Designing a minibinder against a DUF1643 protein

The target is a DUF1643 domain-containing protein from the Bacillus cereus group.

Target sequence: MKNSIINSEAKYSEDEERRYSLIRVWNEKKPKAVAILFNPAIATHIKFDKSTFLCMNKAIDNKCGSIEIVNLFSKRSPRKKKLPKKYRVFEQENFDIIKEAVESASFVIVGWGKGGEAMTEQSCFKDLLTEHEKKLYYFGLYEEDNIPKHPSRGFGEKSKLYNYEISK

Starting binder sequence: QELKELEVILPSKKGIDDDGNEVEIPFEDTKYPDGSNRTTITMAVPEDEDDDDAIKKAARVLLSL

Here is the predicted structure of the unmutated complex.
């Protein structure tokens, strides 16, 4: 028997109502992956949800040794509940963490779903995503609006990833 | 060859029950047991297991919690 180790670290706001990042590392010698989702669930420290599981699988398949989960909106909410509109606000600290995550990543999965475009169409997000377009990938797309589907929306371990194009 | 069951070692923390005894409280999914924002999860896997396959299996166990 041998040990396989996953190190996890999360960054929270002082009141713990917001999560800015969750990093899981299983091989420090390999490149970092990032997933940009909509907002964090409340229970995600150790237990995986389907989105994290699928994104980590794709990170492993793409020779990454870690994954950082960041979100367009930092406010934690119960699983399967929509984030109230009052929490769908721009936060400079959250954006700065997303920017650093994306800049240090070799592989980025995008999957914020409908409603996320209100944030991603802001100039700072648009510039960041455009600059890193070649390393952005998605599971599925709402084609008419060019919105990447959330990984929990009907995908599995055999699903393919596609390069996300900002302008279509 | 038969696959062996993964053994996952989850963190826990010490607490005080209603009688004042020290007890081990299982982790809570909303926070690491020691109150920190970081932890280590260790899984025992067969020696000949491919490293990437081992991590995928661990992730599946953690999904099932």
């Amino acid at each position: 028997m041998k040990n396989s180790i996953i190190n996890s670290e999360a960054k929270y706001s002082e009141d713990e109502e917001r999560r800015y990042s969750l990093i899981r590392v299983w091989n420090e010698k390999k490149p970092k992956a990032v997933a940009i989702l909509f907002n964090p669930a409340i229970a995600t420290h150790i237990k995986f949800d389907k989105s994290t599981f699928l994104c980590m699988n794709k990170a492993i398949d793409n020779k990454c040794g870690s994954i950082e989960i960041v979100n367009l909106f930092s406010k934690r909410s119960p699983r399967k509940k929509k984030l109230p509109k009052k929490y769908r606000v721009f936060e400079q600290e959250n954006f700065d963490i997303i920017k650093e995550a994306v800049e240090s990543a070799s592989f980025v999965i995008v999957g914020w779903g409908k409603g996320g475009e209100a944030m991603t169409e802001q100039s700072c997000f648009k510039d960041l995503l455009t600059e890193h377009e070649k390393k952005l990938y998605y599971f599925g797309l709402y084609e008419e609006d060019n919105i990447p589907k959330h990984p929990s929306r009907g995908f599995g371990e055999k699903s393919k990833l596609y390069n996300y194009e900002i302008s279509k | 060859q038969e696959l062996k069951e993964l053994e996952v070692i989850l963190p826990s923390k010490k607490g005080i029950d209603d009688d004042g005894n020290e007890v081990e409280i299982p982790f809570e999914d909303t926070k690491y047991p020691d109150g920190s924002n970081r932890t280590t999860i260790t899984m025992a896997v067969p020696e000949d297991e491919d490293d990437d396959d081992a991590i995928k299996k661990a992730a599946r166990v953690l999904l099932s919690l």

Structures and outcomes here are computed, not measured: each change is judged by how a model rates the predicted interface.

We begin with N37Y. The binder's Asn37, on its third strand, pairs backbone to backbone with target Ala10. The variant scores level with the parent, our best design so far, and is set aside. Tyr37 keeps the pairing, lies against target Tyr12, Glu16 and His45, and hydrogen bonds to Glu16. However, binder Tyr32 loses His45, which may offset the gain.

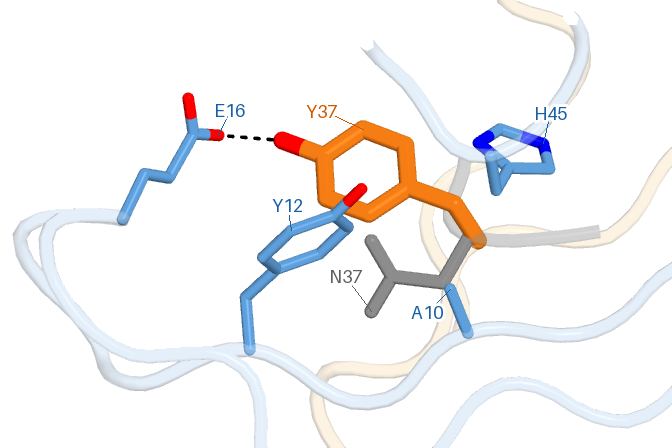
N37Y beside target Ala10, Tyr12, Glu16 and His45, with the old side chain gray, the new one orange and target residues blue. Here and below, any dashes link polar atoms that lie close in one sampled model; the text counts only contacts that most of the models share.

Trial 2 is L10A+N37Q+P46D. Binder Leu10 grazes target Ile46, Asn37 pairs with target Ala10, and Pro46 brushes target Met1 and Lys2. The result is a tie, so the parent stays. Gln37 reaches target Tyr12, but binder Tyr32, Arg38 and Glu49 lose contacts, suggesting an even trade.

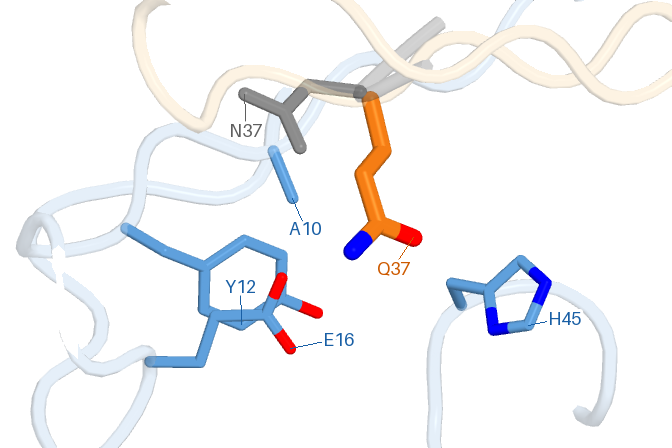
N37Q with target Ala10, Tyr12, Glu16 and His45.

Trial 3, D34G, changes a loop aspartate that has no lasting contact with the target. It scores below the parent and is dropped. No reliable pose emerges, and the contacts do not explain the loss.

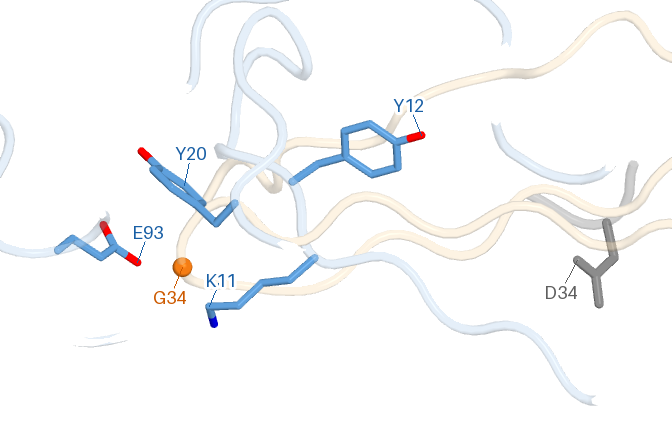
D34G laid onto the parent's pose, near target Lys11, Tyr12, Tyr20 and Glu93.

Trial 4 is R38I+E49V+I55D. Binder Arg38 rests on target Glu9, Glu49 bonds through its backbone to target Lys2, and Ile55, in the helix, sits against target Trp26 and Ile60. This scores below the parent, and its placement is uncertain. Burying an aspartate among hydrophobic groups is a plausible cause, though the other changes could contribute.

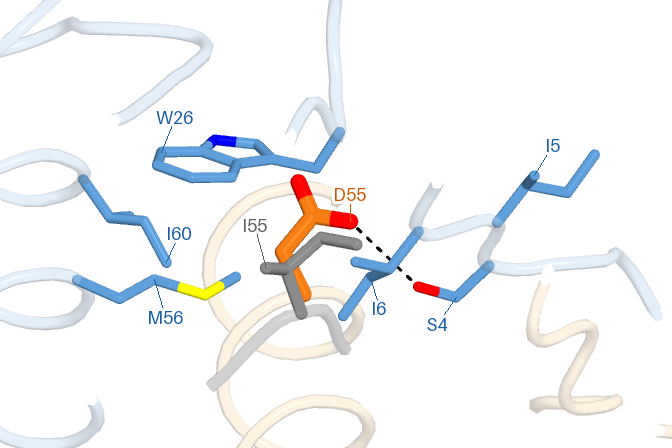
I55D among target Ile6, Trp26, Met56 and Ile60.

Trial 5, R38D, changes only the arginine lying against target Glu9. It scores below the parent, again without a dependable pose. A likely reason is repulsion between the new aspartate and that glutamate.

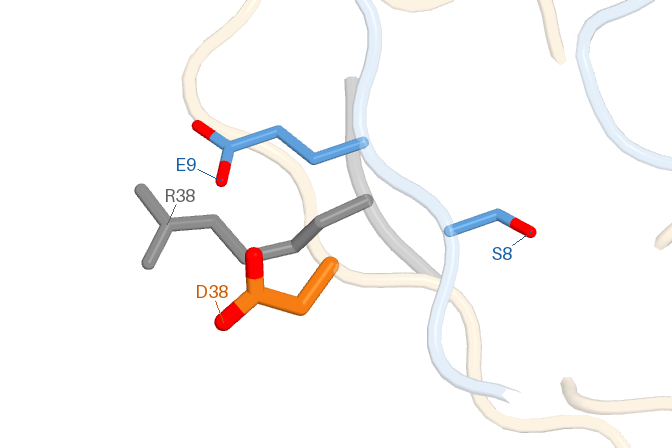
R38D beside target Ser8 and Glu9.

Trial 6 is S36I+N37Y+A58L+R60K. On the strand, Ser36 has no steady partner and Asn37 pairs with target Ala10. In the helix, Ala58 grazes target Ile6, while Arg60 meets target Phe53 and Glu157. The combination scores above the parent and replaces it. Ile36 now covers target Glu9, Tyr37 reaches target Tyr12, Glu16 and His45, Leu58 fits against target Ile6, and Lys60 keeps arginine's contacts. The backbones of binder Asp34 and Gly35 also bond to target Lys11 and Tyr12, respectively. Longer strand pairing and fuller packing probably help, though N37Y alone was not enough.

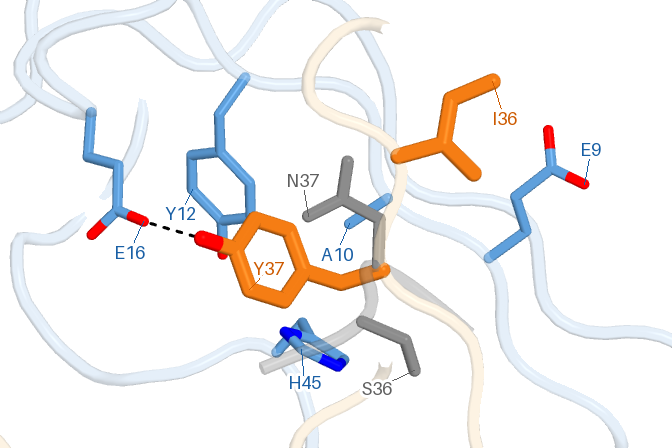
S36I+N37Y with target Glu9, Ala10, Tyr12, Glu16 and His45.

Trial 7 is I25R+P26T+F27Q+E49L. On the second strand, Ile25 is free of the target, Pro26 grazes target Ile46, and Phe27 covers target Thr44, His45 and Ile46. Glu49 has its backbone bond to target Lys2. The variant scores about even, and the parent stays. Gln27 still reaches Ile46 and Leu49 keeps the bond, so neither original side chain seems essential.

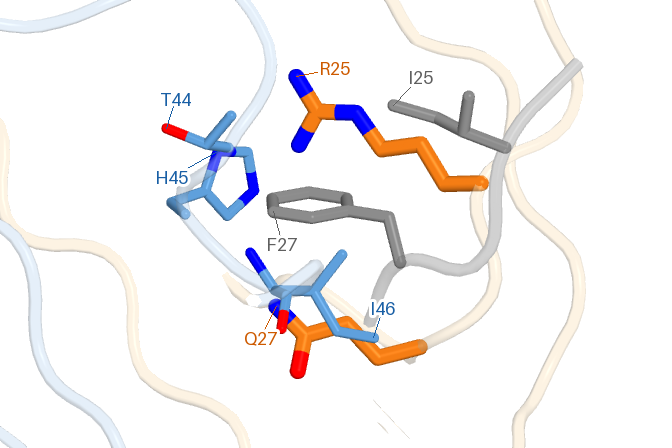
I25R+F27Q near target Thr44, His45 and Ile46.

In trial 8, F27E+I36T+E47D+E49Y, Phe27 starts on that same patch, Ile36 on target Glu9, Glu47 on target Met1 and Lys2, and Glu49 on Lys2. We get another tie and keep the parent. Glu27 nearly lets go, while Thr36 touches target Glu9 and Lys11, and Asp47 bonds to the backbone of Met1 and Lys2. Gains and losses may cancel.

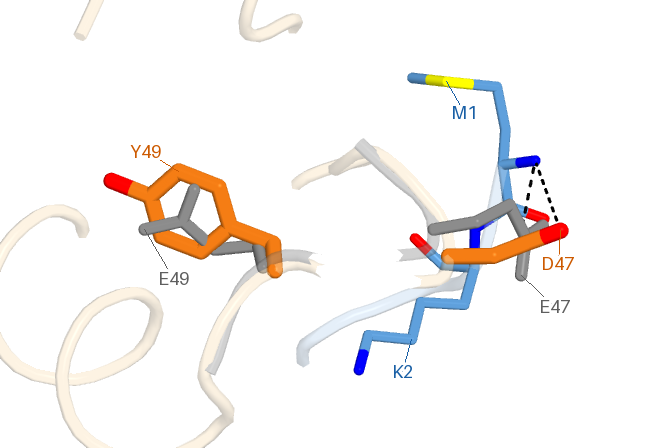
E47D+E49Y beside target Met1 and Lys2.

Trial 9 is A44G+E49K+K56Q+L58A. Binder Ala44 skims the target's N-terminus, Glu49 bonds to target Lys2, Lys56 touches target Ile60 and forms a salt bridge with Asp61, and Leu58 meets target Ile6. This scores far below the parent, with no trustworthy pose. Losing the salt bridge and the leucine's bulk could explain it, as could a strand loosened by glycine.

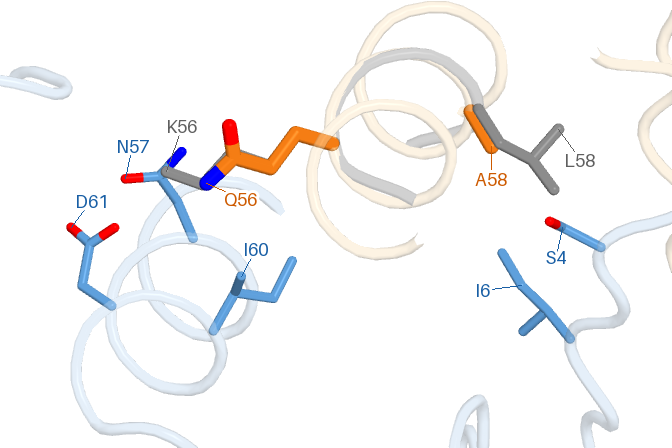
K56Q+L58A with target Ile6, Asn57, Ile60 and Asp61.

Trial 10 is D18W+T42M+P46Y+L63H. Binder Asp18 forms a salt bridge with target Arg79, Thr42 touches target Asn3, Pro46 skims the target's N-terminus, and Leu63 lies against target Phe48, Asp49 and Phe53. It scores level with the parent and is not kept. Trp18 loses Arg79, Met42 shifts to target Ile5, Tyr46 reaches target Met1, and His63 bonds to the backbone of Phe48. These positions appear fairly tolerant.

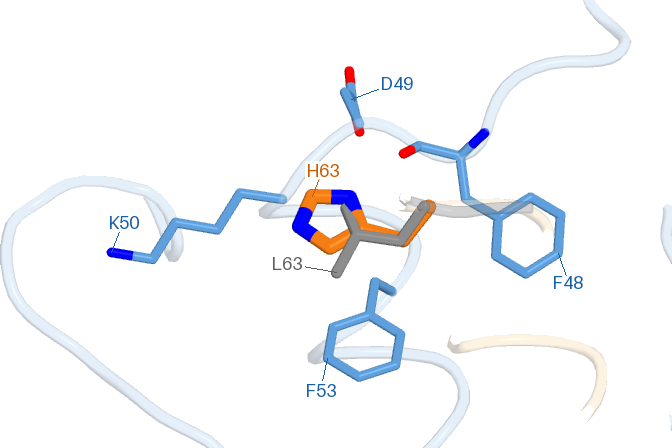
L63H among target Phe48, Asp49, Lys50 and Phe53.

Trial 11 returns to D34G, in a parent whose Asp34 backbone bonds to target Lys11. This time it scores above the parent and is carried forward. Gly34 only brushes the target, but binder Lys31 regains a salt bridge with target Glu16, and binder Asp29 meets target Ile46. Since the same change hurt earlier, glycine's flexibility may help only once the neighbouring strand is better anchored.

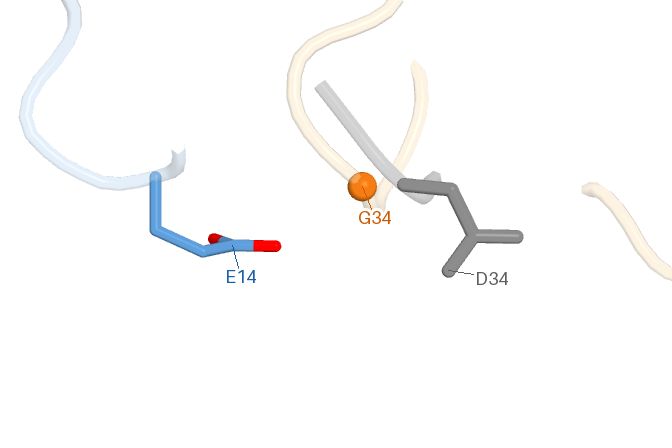
D34G near target Glu14.

Trial 12 is G35E+Y37L+E47D+E49R. Binder Gly35 pairs with the backbone of target Tyr12, Tyr37 nestles among target Tyr12, Glu16 and His45, and both glutamates hold the target's N-terminus. The variant scores far below the parent and cannot be placed reliably. Leucine lacks tyrosine's ring and hydroxyl, and the loop may need Gly35, but no change is isolated.

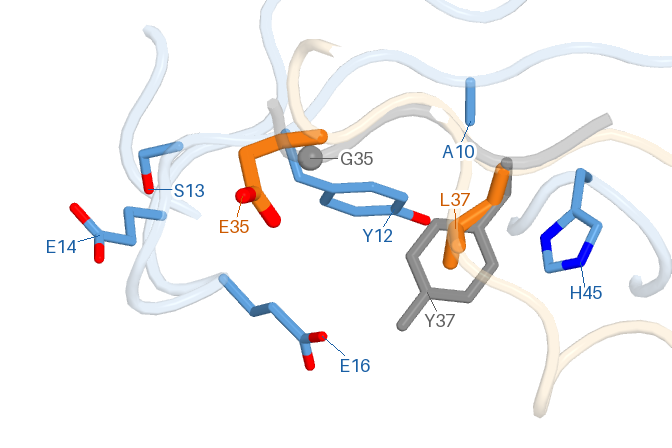
G35E+Y37L with target Ala10, Tyr12, Glu14, Glu16 and His45.

Trial 13 is I36R+M43E+K60R. Binder Ile36 rests on target Glu9, Met43 pairs with target Ser4, and Lys60 meets target Phe53 and Glu157. It scores below the parent. Arg36 gains a salt bridge with Glu9 and the other two keep their contacts, but binder Lys31 loses its bridge to target Glu16, and binder Asp29 loses contacts with target His45 and Ile46. Those losses may outweigh the new charge pair.

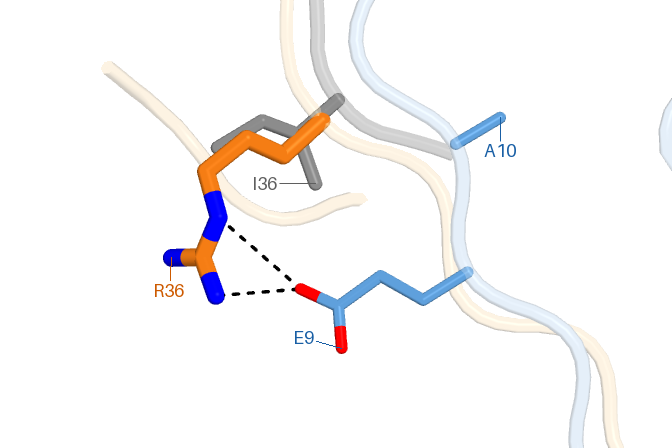
I36R beside target Glu9 and Ala10.

Trial 14, P11F, changes a first-strand proline with no steady target contact. It scores above the parent and takes its place. Phe11 reaches target Ile46, so the benefit probably comes from covering that hydrophobic side chain.

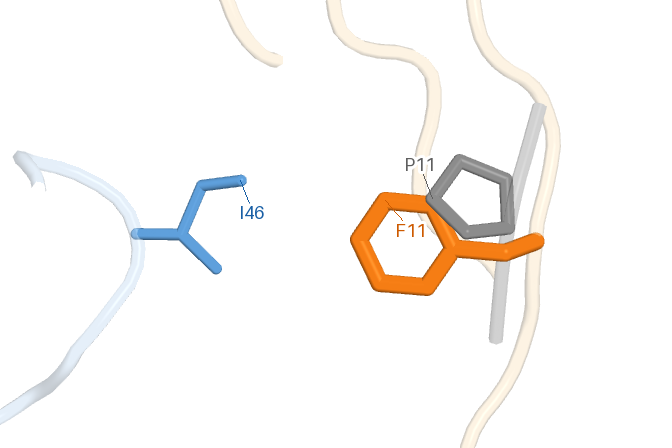
P11F beside target Ile46.

Trial 15 is I9K+P26K+E49M. Binder Ile9 and Pro26 have no lasting target contact, and Glu49 has its backbone bond to target Lys2. Scoring above the parent, this set is kept. Neither new lysine engages the target, and Met49 retains the bond. Elsewhere, binder Ile36, Ala54 and Ile55 gain contacts with target Lys11, Ser4 and Ile6, respectively. The binder may seat better, but the changed residues' own contacts do not say why.

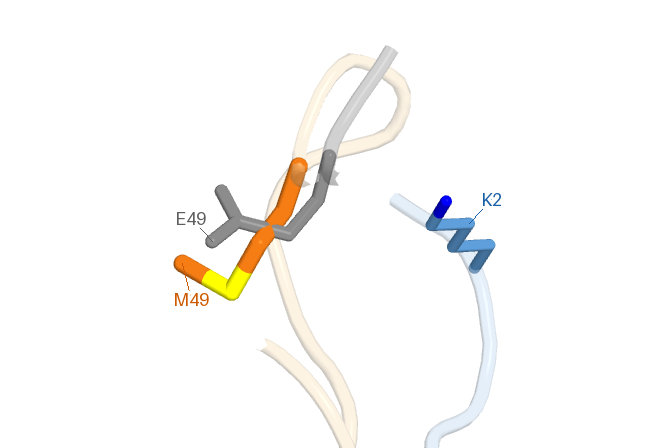
E49M beside target Lys2.

Trial 16 is G34P+I36L+L62M. Binder Gly34 brushes target Lys11 and Tyr12, Ile36 covers target Glu9 and Lys11, and Leu62 rests on target Phe48. It scores level with the parent, which stays. Leu36 keeps the same partners, and Met62 gains target Ile46 as binder Phe11 loses it, apparently an even exchange.

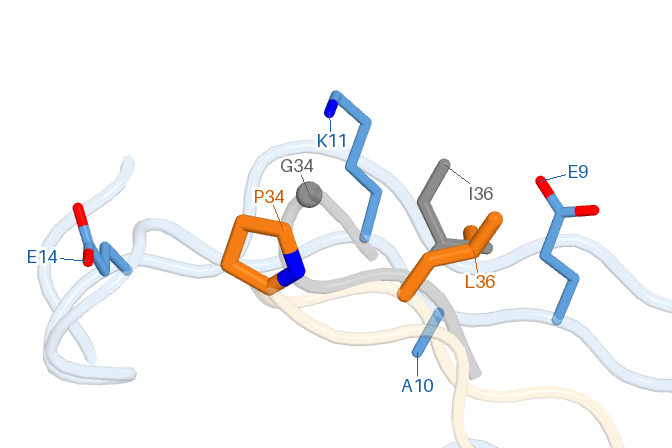
G34P+I36L with target Glu9, Ala10, Lys11 and Glu14.

The best design is therefore that of trial 15, carrying I9K+P11F+P26K+D34G+S36I+N37Y+E49M+A58L+R60K. It scores far above the start, and its interface is predicted with confidence.

Final binder sequence: QELKELEVKLFSKKGIDDDGNEVEIKFEDTKYPGGIYRTTITMAVPEDMDDDDAIKKLAKVLLSL

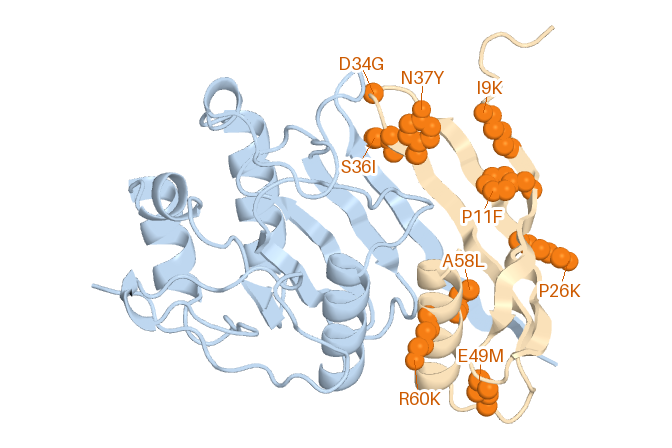
The final complex, with the target pale blue, the binder pale orange and side chains that differ from the start as orange spheres.

So what does this target want? The predictions favor a binder whose backbone, from Gly35 to Val45, pairs along the target from Tyr12 to Lys2. That stretch does well with an uncharged residue at 36, tyrosine at 37 and arginine at 38, facing target Glu9. They also favor a hydrophobic helix face, with binder Ile55, Leu58, Ala59 and Leu62 covering target Ile6, Trp26, Phe48, Phe53 and Ile60. Around it, acids at binder positions 51 and 52 and bases at 56 and 60 supply salt bridges. Phenylalanine at 11 helps cover target Ile46, while glycine at 34 helps only in context.

The predictions argue against aspartate at binder position 38. More tentatively, because these changes came in groups, they discourage acids at 35, 43 and 55, a positive charge at 49, and giving up Tyr37, Lys56 or Leu58.